# A helical minibinder against a Flavobacteriaceae cAMP-binding domain

This site asks a binder to cover a long, oily helical surface while accommodating the charged and polar groups along its edges. Leucine, isoleucine, methionine and tyrosine lie close to arginine, lysine and histidine, so burying the first set risks taking water away from the second. The target is a cAMP-binding domain from Flavobacteriaceae, of the kind found in CRP and in the regulatory subunits of cAMP-dependent protein kinases.

Target sequence: MNTIEQFLSEYKSSLSTTSKNKLESALTLKHYKKSDIIAGKNQKESKFFILKKGVVCSFLVDQKGKNYIRTLFTPISVIAPHKSLINAPNLNVDYYCLSDSIILETKLNLFLSLTEKNHDISILFSKILMQEYLKLITRVTQLTTLNATERYLMLKKTVPEIEKQIPLHQIASYLNVTAVQLSRIRRKLYSS

Starting binder: SSELILIKSLADDIKSFISIFGSGVGKPVKKKALKQLFGTDDIKEAKKILLKFIDKVIDSSDD

Here is the predicted structure of the unmutated complex.
Amino acid sequence: MNTIEQFLSEYKSSLSTTSKNKLESALTLKHYKKSDIIAGKNQKESKFFILKKGVVCSFLVDQKGKNYIRTLFTPISVIAPHKSLINAPNLNVDYYCLSDSIILETKLNLFLSLTEKNHDISILFSKILMQEYLKLITRVTQLTTLNATERYLMLKKTVPEIEKQIPLHQIASYLNVTAVQLSRIRRKLYSS
Amino acid sequence: SSELILIKSLADDIKSFISIFGSGVGKPVKKKALKQLFGTDDIKEAKKILLKFIDKVIDSSDD
């Protein structure tokens, strides 16, 4: 199953052969290295991304220069900065490769044009938007209602191989705990 | 404080979905999404529901 078919399956969608070909023709495969920024406050042109391999995050830098990992992206998923969809200015949020990554990308305006001209691509886009909304709701709900151990267990359930893909200190940052706290959580869970 | 900074940043992204769903592009498809997500295809009612959720989340993280 090729990357586009895996992507469509992930979003429980199908496209006609014509629409699939249009989408494939618009996408360019690009390799990014660990620490590359693929989108952010300094980007002039907005893009639509499909993550094929690697781990990407969105991150925030506060007024004191401290970094916060906001969201994680794992294959196969869409990365599209939501502010670009409403022509809002980028703030202090960048999209950053936590590992070497392989990404299919196209100009956001080209992708949006495909949604306007092709009803099945419009349905796909609606499903993508619903998934992105629900992921954000889930993220915020977990941060405000679960303790650190519960958040760790939920992350491991959602991304079972995450500890093999990114360093523990980045996982701790995503869970909003210190590396020491995460080490204690893991020790307690796995030593009993 | 650092937890609040993170939550406010995520909530700002969530707020953008009101504008996305309220845009004119793909209206019939977006009405279906509104109904599935909020139980209503009325964008004004969906906005009220979302803003109440955001206010609750901000209040719970602000102490």

The binder has 63 residues in three helices. Helix 1 supplies most of the interface, running from the target's Tyr68 and Arg70 across Val140 and Leu136 to Leu85 and Leu129. Helices 2 and 3 close in around the target's Met130, Tyr133 and Ile137.

All structures and outcomes here come from a computational model, so they are plausible predictions that no experiment has checked. Each mutant is made from, and compared with, the best design so far, called the working design. Mutations always refer to the binder.

## G24R and L50N

Together, these mutations are predicted to be strongly beneficial. Gly24, in helix 1, has no steady contact, whereas arginine reaches the target's Leu112 and Phe125 and hydrogen-bonds to the backbone of Leu85. Its long aliphatic stem and polar tip suit that mixed surface. In helix 3, Asn50 stays against the target's Tyr133, as leucine did, and adds a hydrogen bond. Either could account for the gain, and both enter the working design.

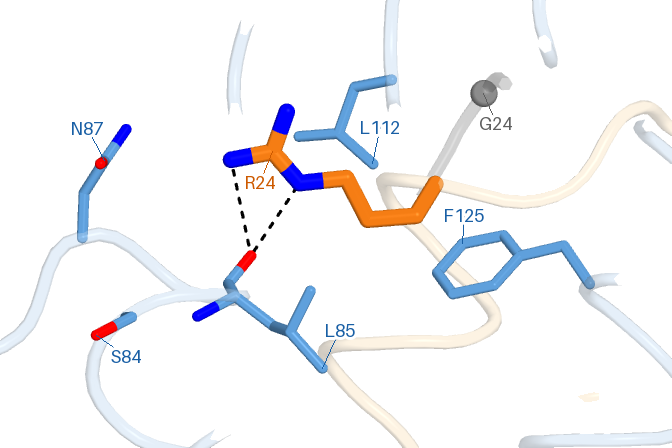
G24R near the target's Leu85, Leu112 and Phe125, with the old binder laid onto the new pose, the old side chain gray, the new one orange and target residues blue. Here and below, any dashes link polar atoms that lie close in one sampled model; the discussion ignores those that don't recur across predictions.

## S9D and F21T

The prediction for this helix 1 pair is strongly deleterious. Asp9 trades serine's hydrogen bonds with the target's Arg70 for a salt bridge and touches Leu60. Thr21 loses the contact that phenylalanine made with the target's Leu129. The new charge pair may not repay the lost hydrophobic burial, though the aspartate could also carry a cost.

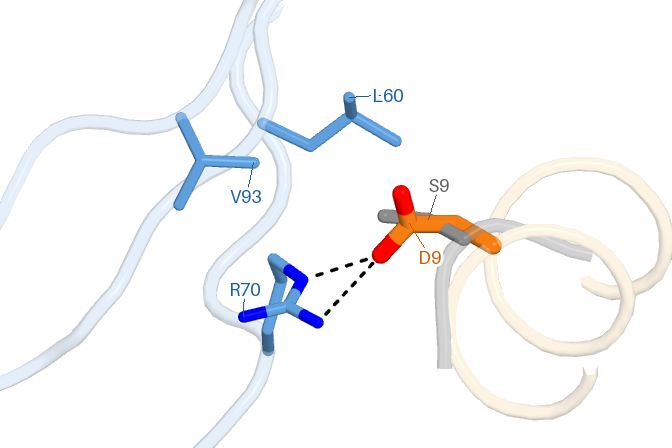
S9D beside the target's Leu60, Arg70 and Val93.

## F21Y and F38Y

Adding a hydroxyl to each ring is predicted to be strongly deleterious. Tyr21 stays on the target's Leu129 and hydrogen-bonds to Ser126, while Tyr38, in helix 2, adds a hydrogen bond to its existing partner, Tyr133. However, the binder's Val29 and Ala33 lose the target's Ile123 and Met130. Accommodating the hydroxyls may displace helix 2.

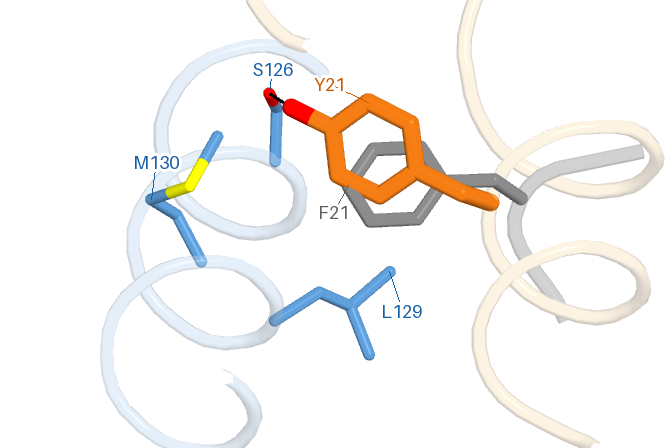
F21Y with the target's Ser126, Leu129 and Met130.

## F17Y and V29I

This mutant is predicted to be neutral. In helix 1, Tyr17 keeps the target's Leu129 and Tyr133, adds Glu132 and Leu136, and hydrogen-bonds to His82. In helix 2, Ile29 extends valine's contact with the target's Ile123 to His119 and Ser122. The contacts do not explain why this broader interface brings no gain, and neither mutation is kept.

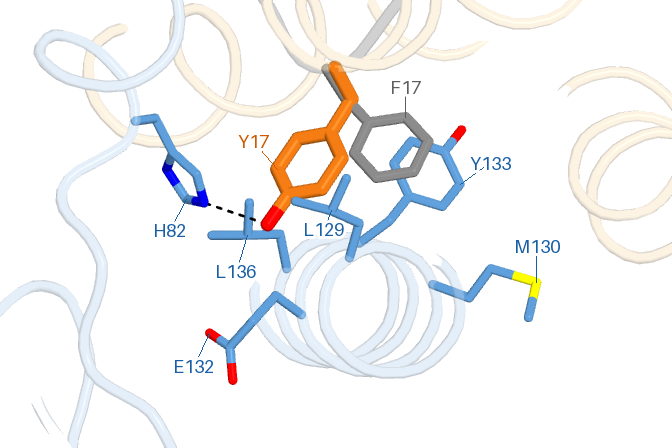
F17Y among the target's His82, Leu129, Glu132, Tyr133 and Leu136.

## F21A and V57L

Here the predicted effect is strongly deleterious, and the model cannot place the binder with confidence. Phe21 had rested on the target's Leu129, and Val57, in helix 3, on Val140. Alanine may leave a cavity or leucine may crowd its site, but there are no reliable new contacts to judge by.

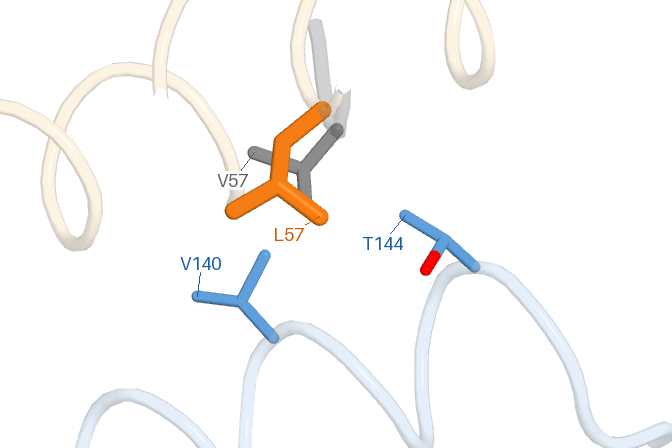
V57L near the target's Val140 and Thr144.

## S9W and L37I

These mutations are predicted to be deleterious. Trp9 lies against the target's Leu60 and gives up serine's hydrogen bonds to Arg70, which the binder's Leu6 also stops touching. In helix 2, Ile37 keeps the target's Met130 and Tyr133 but loses Leu134. Bulk at position 9 and earlier side-chain branching at 37 are both plausible costs.

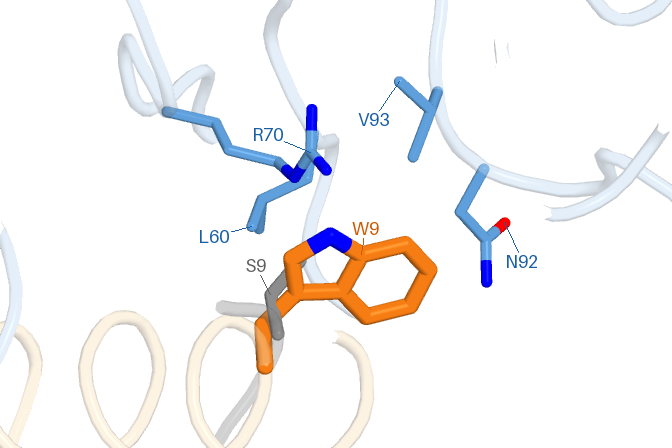
S9W beside the target's Leu60, Arg70, Asn92 and Val93.

## S9I and S19W

A strongly deleterious effect is predicted for this pair. Ile9 replaces the hydrogen bonds to the target's Arg70 with packing against Arg70 and Leu60, and the binder's Leu6 again loses Arg70. Further along helix 1, Trp19 only grazes the target's Ile86, as serine did. The large ring thus appears to bury little, while isoleucine may crowd the arginine.

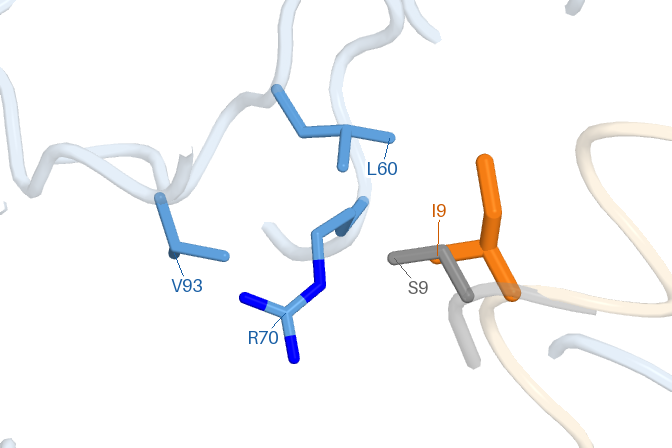
S9I with the target's Leu60, Arg70 and Val93.

## F17R and S60Q

The model predicts a deleterious result. Arg17 contacts the target's His82 and Leu136 but abandons Leu129 and Tyr133, which phenylalanine covered. In helix 3, Gln60 hydrogen-bonds to the target's Thr144, where serine had no steady partner. Replacing a central aromatic ring with a charge probably costs more than this peripheral bond returns.

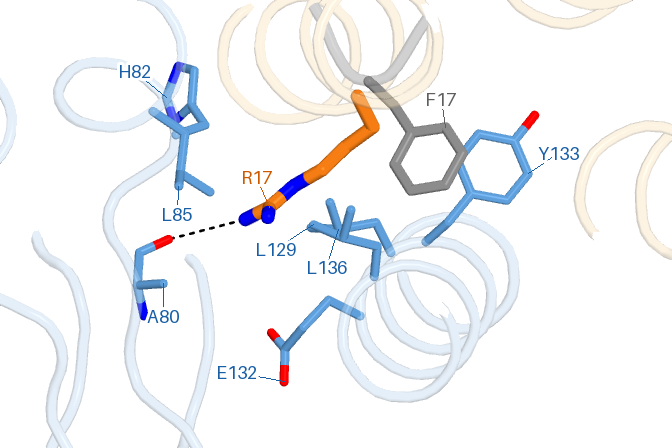
F17R among the target's His82, Leu129, Tyr133 and Leu136.

## V29I and A33V

Enlarging these two helix 2 residues is predicted to be beneficial. Ile29 again adds the target's His119 and Ser122 to Ile123, and Val33 takes alanine's place against Met130. Elsewhere, the binder's Asp13 gains a hydrogen bond to the target's His82, and Ile14 reaches Tyr133. The extra carbons plausibly make a snugger fit. V29I gave no net gain alongside F17Y, which hints at a role for Val33 without isolating it. Both mutations join the working design.

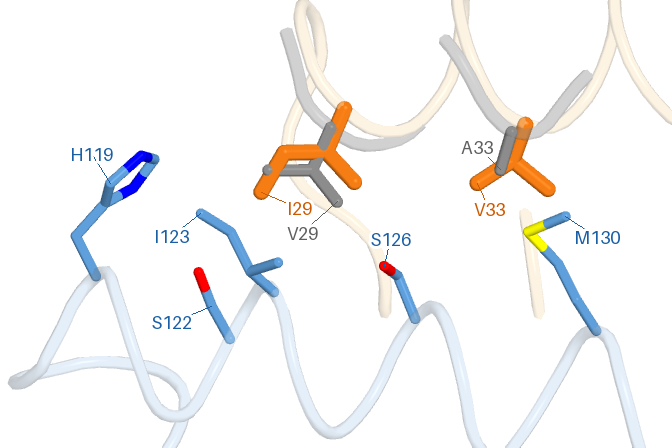
V29I and A33V facing the target's His119, Ser122, Ile123, Ser126 and Met130.

## E3R and V33F

This combination is predicted to be deleterious. Near the start of helix 1, Glu3 only brushes the target's Leu143 and Asn176. Arginine hydrogen-bonds to the Leu143 backbone and lies against Asn176, but nears the like-charged Arg151. Phe33 spreads from the target's Met130 onto Ser126 and Lys127, while the binder's Phe17 loses His82 and Glu132. The ring may be large enough to shift the neighboring helix.

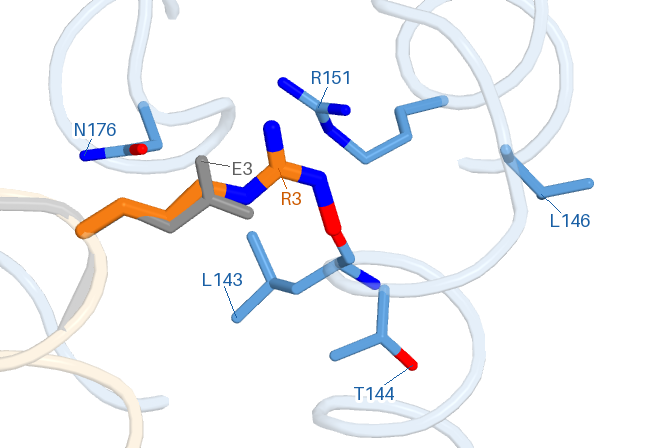
E3R near the target's Leu143, Arg151 and Asn176.

## E3R and S9A

The predicted effect of this pair is neutral. Arg3 makes the same contacts as before, including its approach to the target's Arg151. Ala9 touches the target's Leu60 and loses the hydrogen bonds to Arg70, so those bonds appear dispensable. The result also points to Phe33 as the likelier cost in the previous mutant. The working design is unchanged.

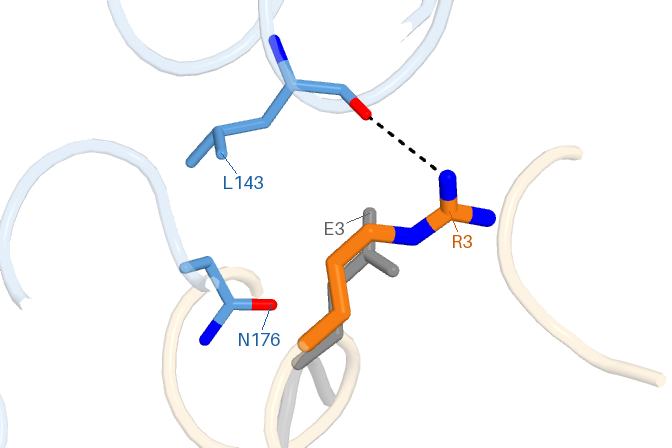
E3R beside the target's Leu143 and Asn176.

## D13Y and F53E

These changes are predicted to be strongly deleterious, leaving no reliable binding pose. Asp13, in helix 1, had formed a salt bridge with the target's Arg70, hydrogen-bonded to His82 and touched Leu136. Phe53, in helix 3, had covered the target's Ile137 and Val140. Removing a paired charge or putting a carboxylate on a hydrophobic patch could each be enough.

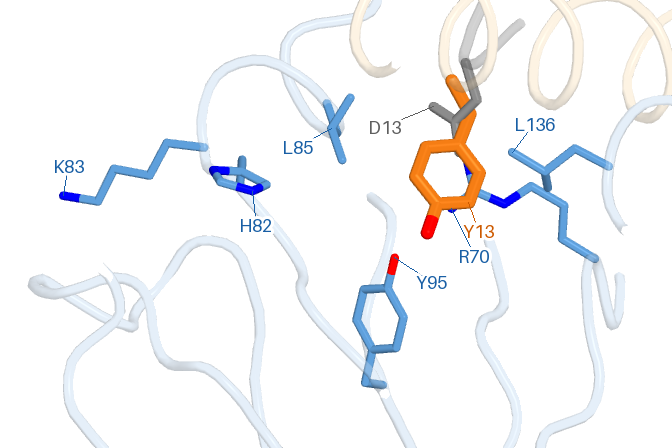
D13Y near the target's Arg70, His82, Lys83 and Leu136.

## S9A and S16D

This mutant comes out neutral in the prediction. Ala9 retains a backbone hydrogen bond to the target's Arg70, without serine's side-chain bond. In helix 1, Ser16 only skims the target's Lys83 and Ile86, whereas aspartate forms a salt bridge with the first and rests on the second. Water probably competes well for such a charge pair at the rim. Neither change is kept.

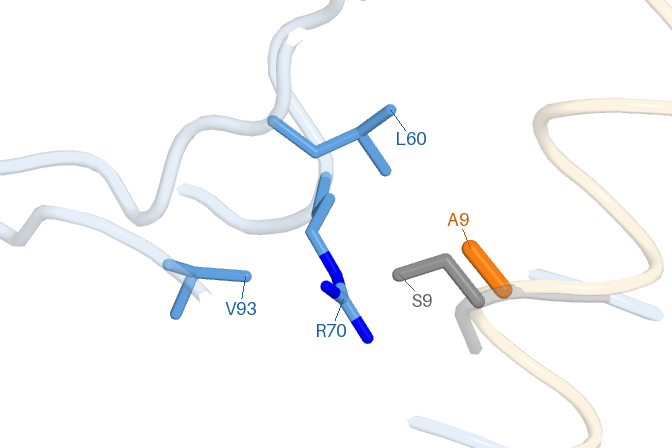
S9A with the target's Leu60, Arg70 and Val93.

## E3R and I5E

Again, the predicted outcome is neutral. Arg3 hydrogen-bonds to the target's Asn176 and the Leu143 backbone, still close to Arg151. Glu5 gives up isoleucine's packing on the target's Asp62 and Tyr68 and sets its own negative charge near Asp62. The changes may offset each other, or this end of helix 1 may matter little. The working design stands.

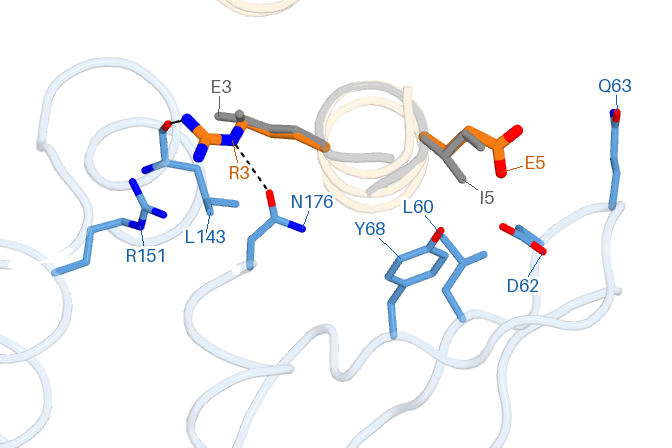
E3R and I5E near the target's Asp62, Tyr68, Leu143, Arg151 and Asn176.

## D13R and F17Y

This pair is predicted to be strongly deleterious. Arg13 hydrogen-bonds to the target's His82 and the Ala80 backbone, but turns the salt bridge with Arg70 into a meeting of like charges. The binder's Asp12 also loses its bridge to the target's Lys83. Tyr17 keeps phenylalanine's partners except His82. Since F17Y was tolerated in an earlier mutant, the charge reversal is the likelier cause.

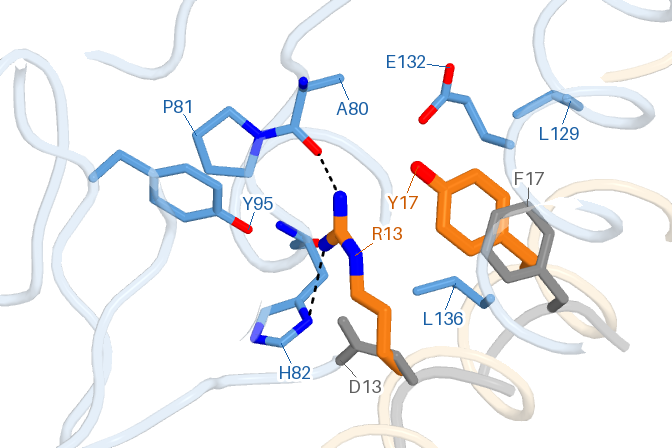
D13R and F17Y among the target's Ala80, Pro81, His82, Leu129, Glu132 and Leu136.

## S9M and R24F

The model predicts these mutations to be strongly deleterious. Met9 touches the target's Leu60 and drops the bonds to Arg70. Phe24 settles on the target's Leu129, giving up arginine's contact with Leu112 and its hydrogen bond to the Leu85 backbone. A phenyl ring cannot donate that bond, though the longer side chain at position 9 may share the blame.

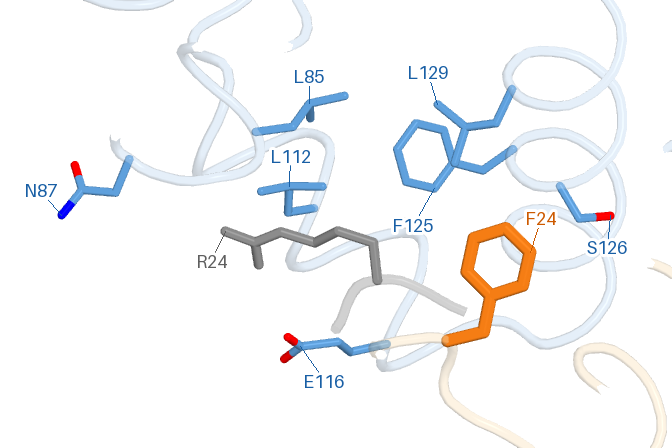
R24F near the target's Leu85, Leu112, Phe125 and Leu129.

## R24T and N50Q

A strongly deleterious outcome is predicted here. Thr24 touches the target's Phe125 but reaches neither Leu112 nor the Leu85 backbone. Gln50 preserves the hydrogen bond to the target's Tyr133 while losing asparagine's packing against it. Both replacements for Arg24 lose the same contacts, which suggests that its reach and polar tip matter, although neither was tested alone.

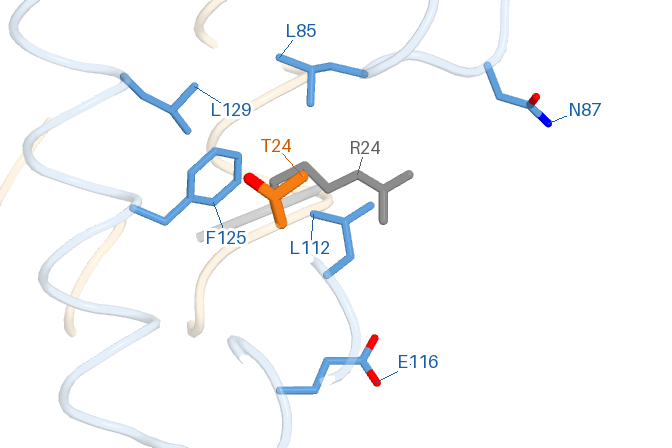
R24T near the target's Leu85, Leu112 and Phe125.

## What this target wants from a binder

The best design carries G24R, V29I, A33V and L50N. It has a confidently modelled interface and is predicted to be a large improvement on the start.

Final binder: SSELILIKSLADDIKSFISIFGSRVGKPIKKKVLKQLFGTDDIKEAKKINLKFIDKVIDSSDD

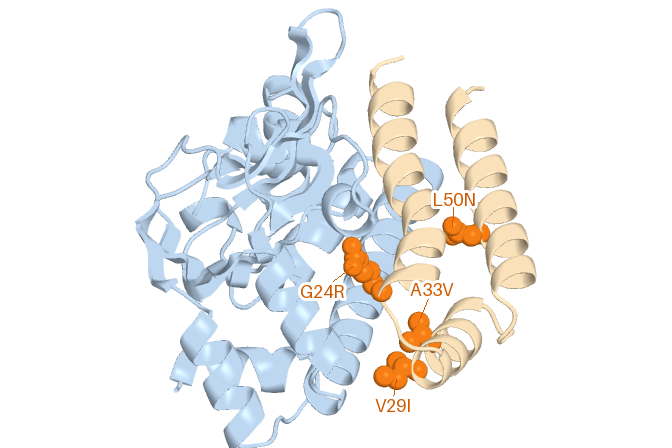
The final complex, with the target pale blue, the binder pale orange and the side chains that differ from the start as orange spheres.

The predictions favor a continuous hydrophobic face over the target's helix from Leu129 to Leu143. The binder's Leu6, Leu10, Ile14, Ile20, Leu37, Phe38 and Phe53 build much of it, with an aromatic ring at 17 and phenylalanine at 21. On helix 2, moderate aliphatic bulk is favored, with Ile29 against the target's Ile123 and Val33 against Met130.

The favored polar residues each have a specific partner on the target: Asp13 meets Arg70 and His82, Arg24 reaches the Leu85 backbone, and Asn50 bonds to Tyr133. Position 9 fares best when small, as serine or alanine, while new charges at 3, 5 and 16 bring no net gain.

Because the mutations come in pairs, individual blame remains an inference. Still, the predictions argue against reversing the charge at 13, placing charges at 17 or 53, replacing Phe21 or Arg24, and adding large side chains at 9 or 33. An extra hydrogen bond or salt bridge is seldom favored when it comes at the expense of the surrounding packing.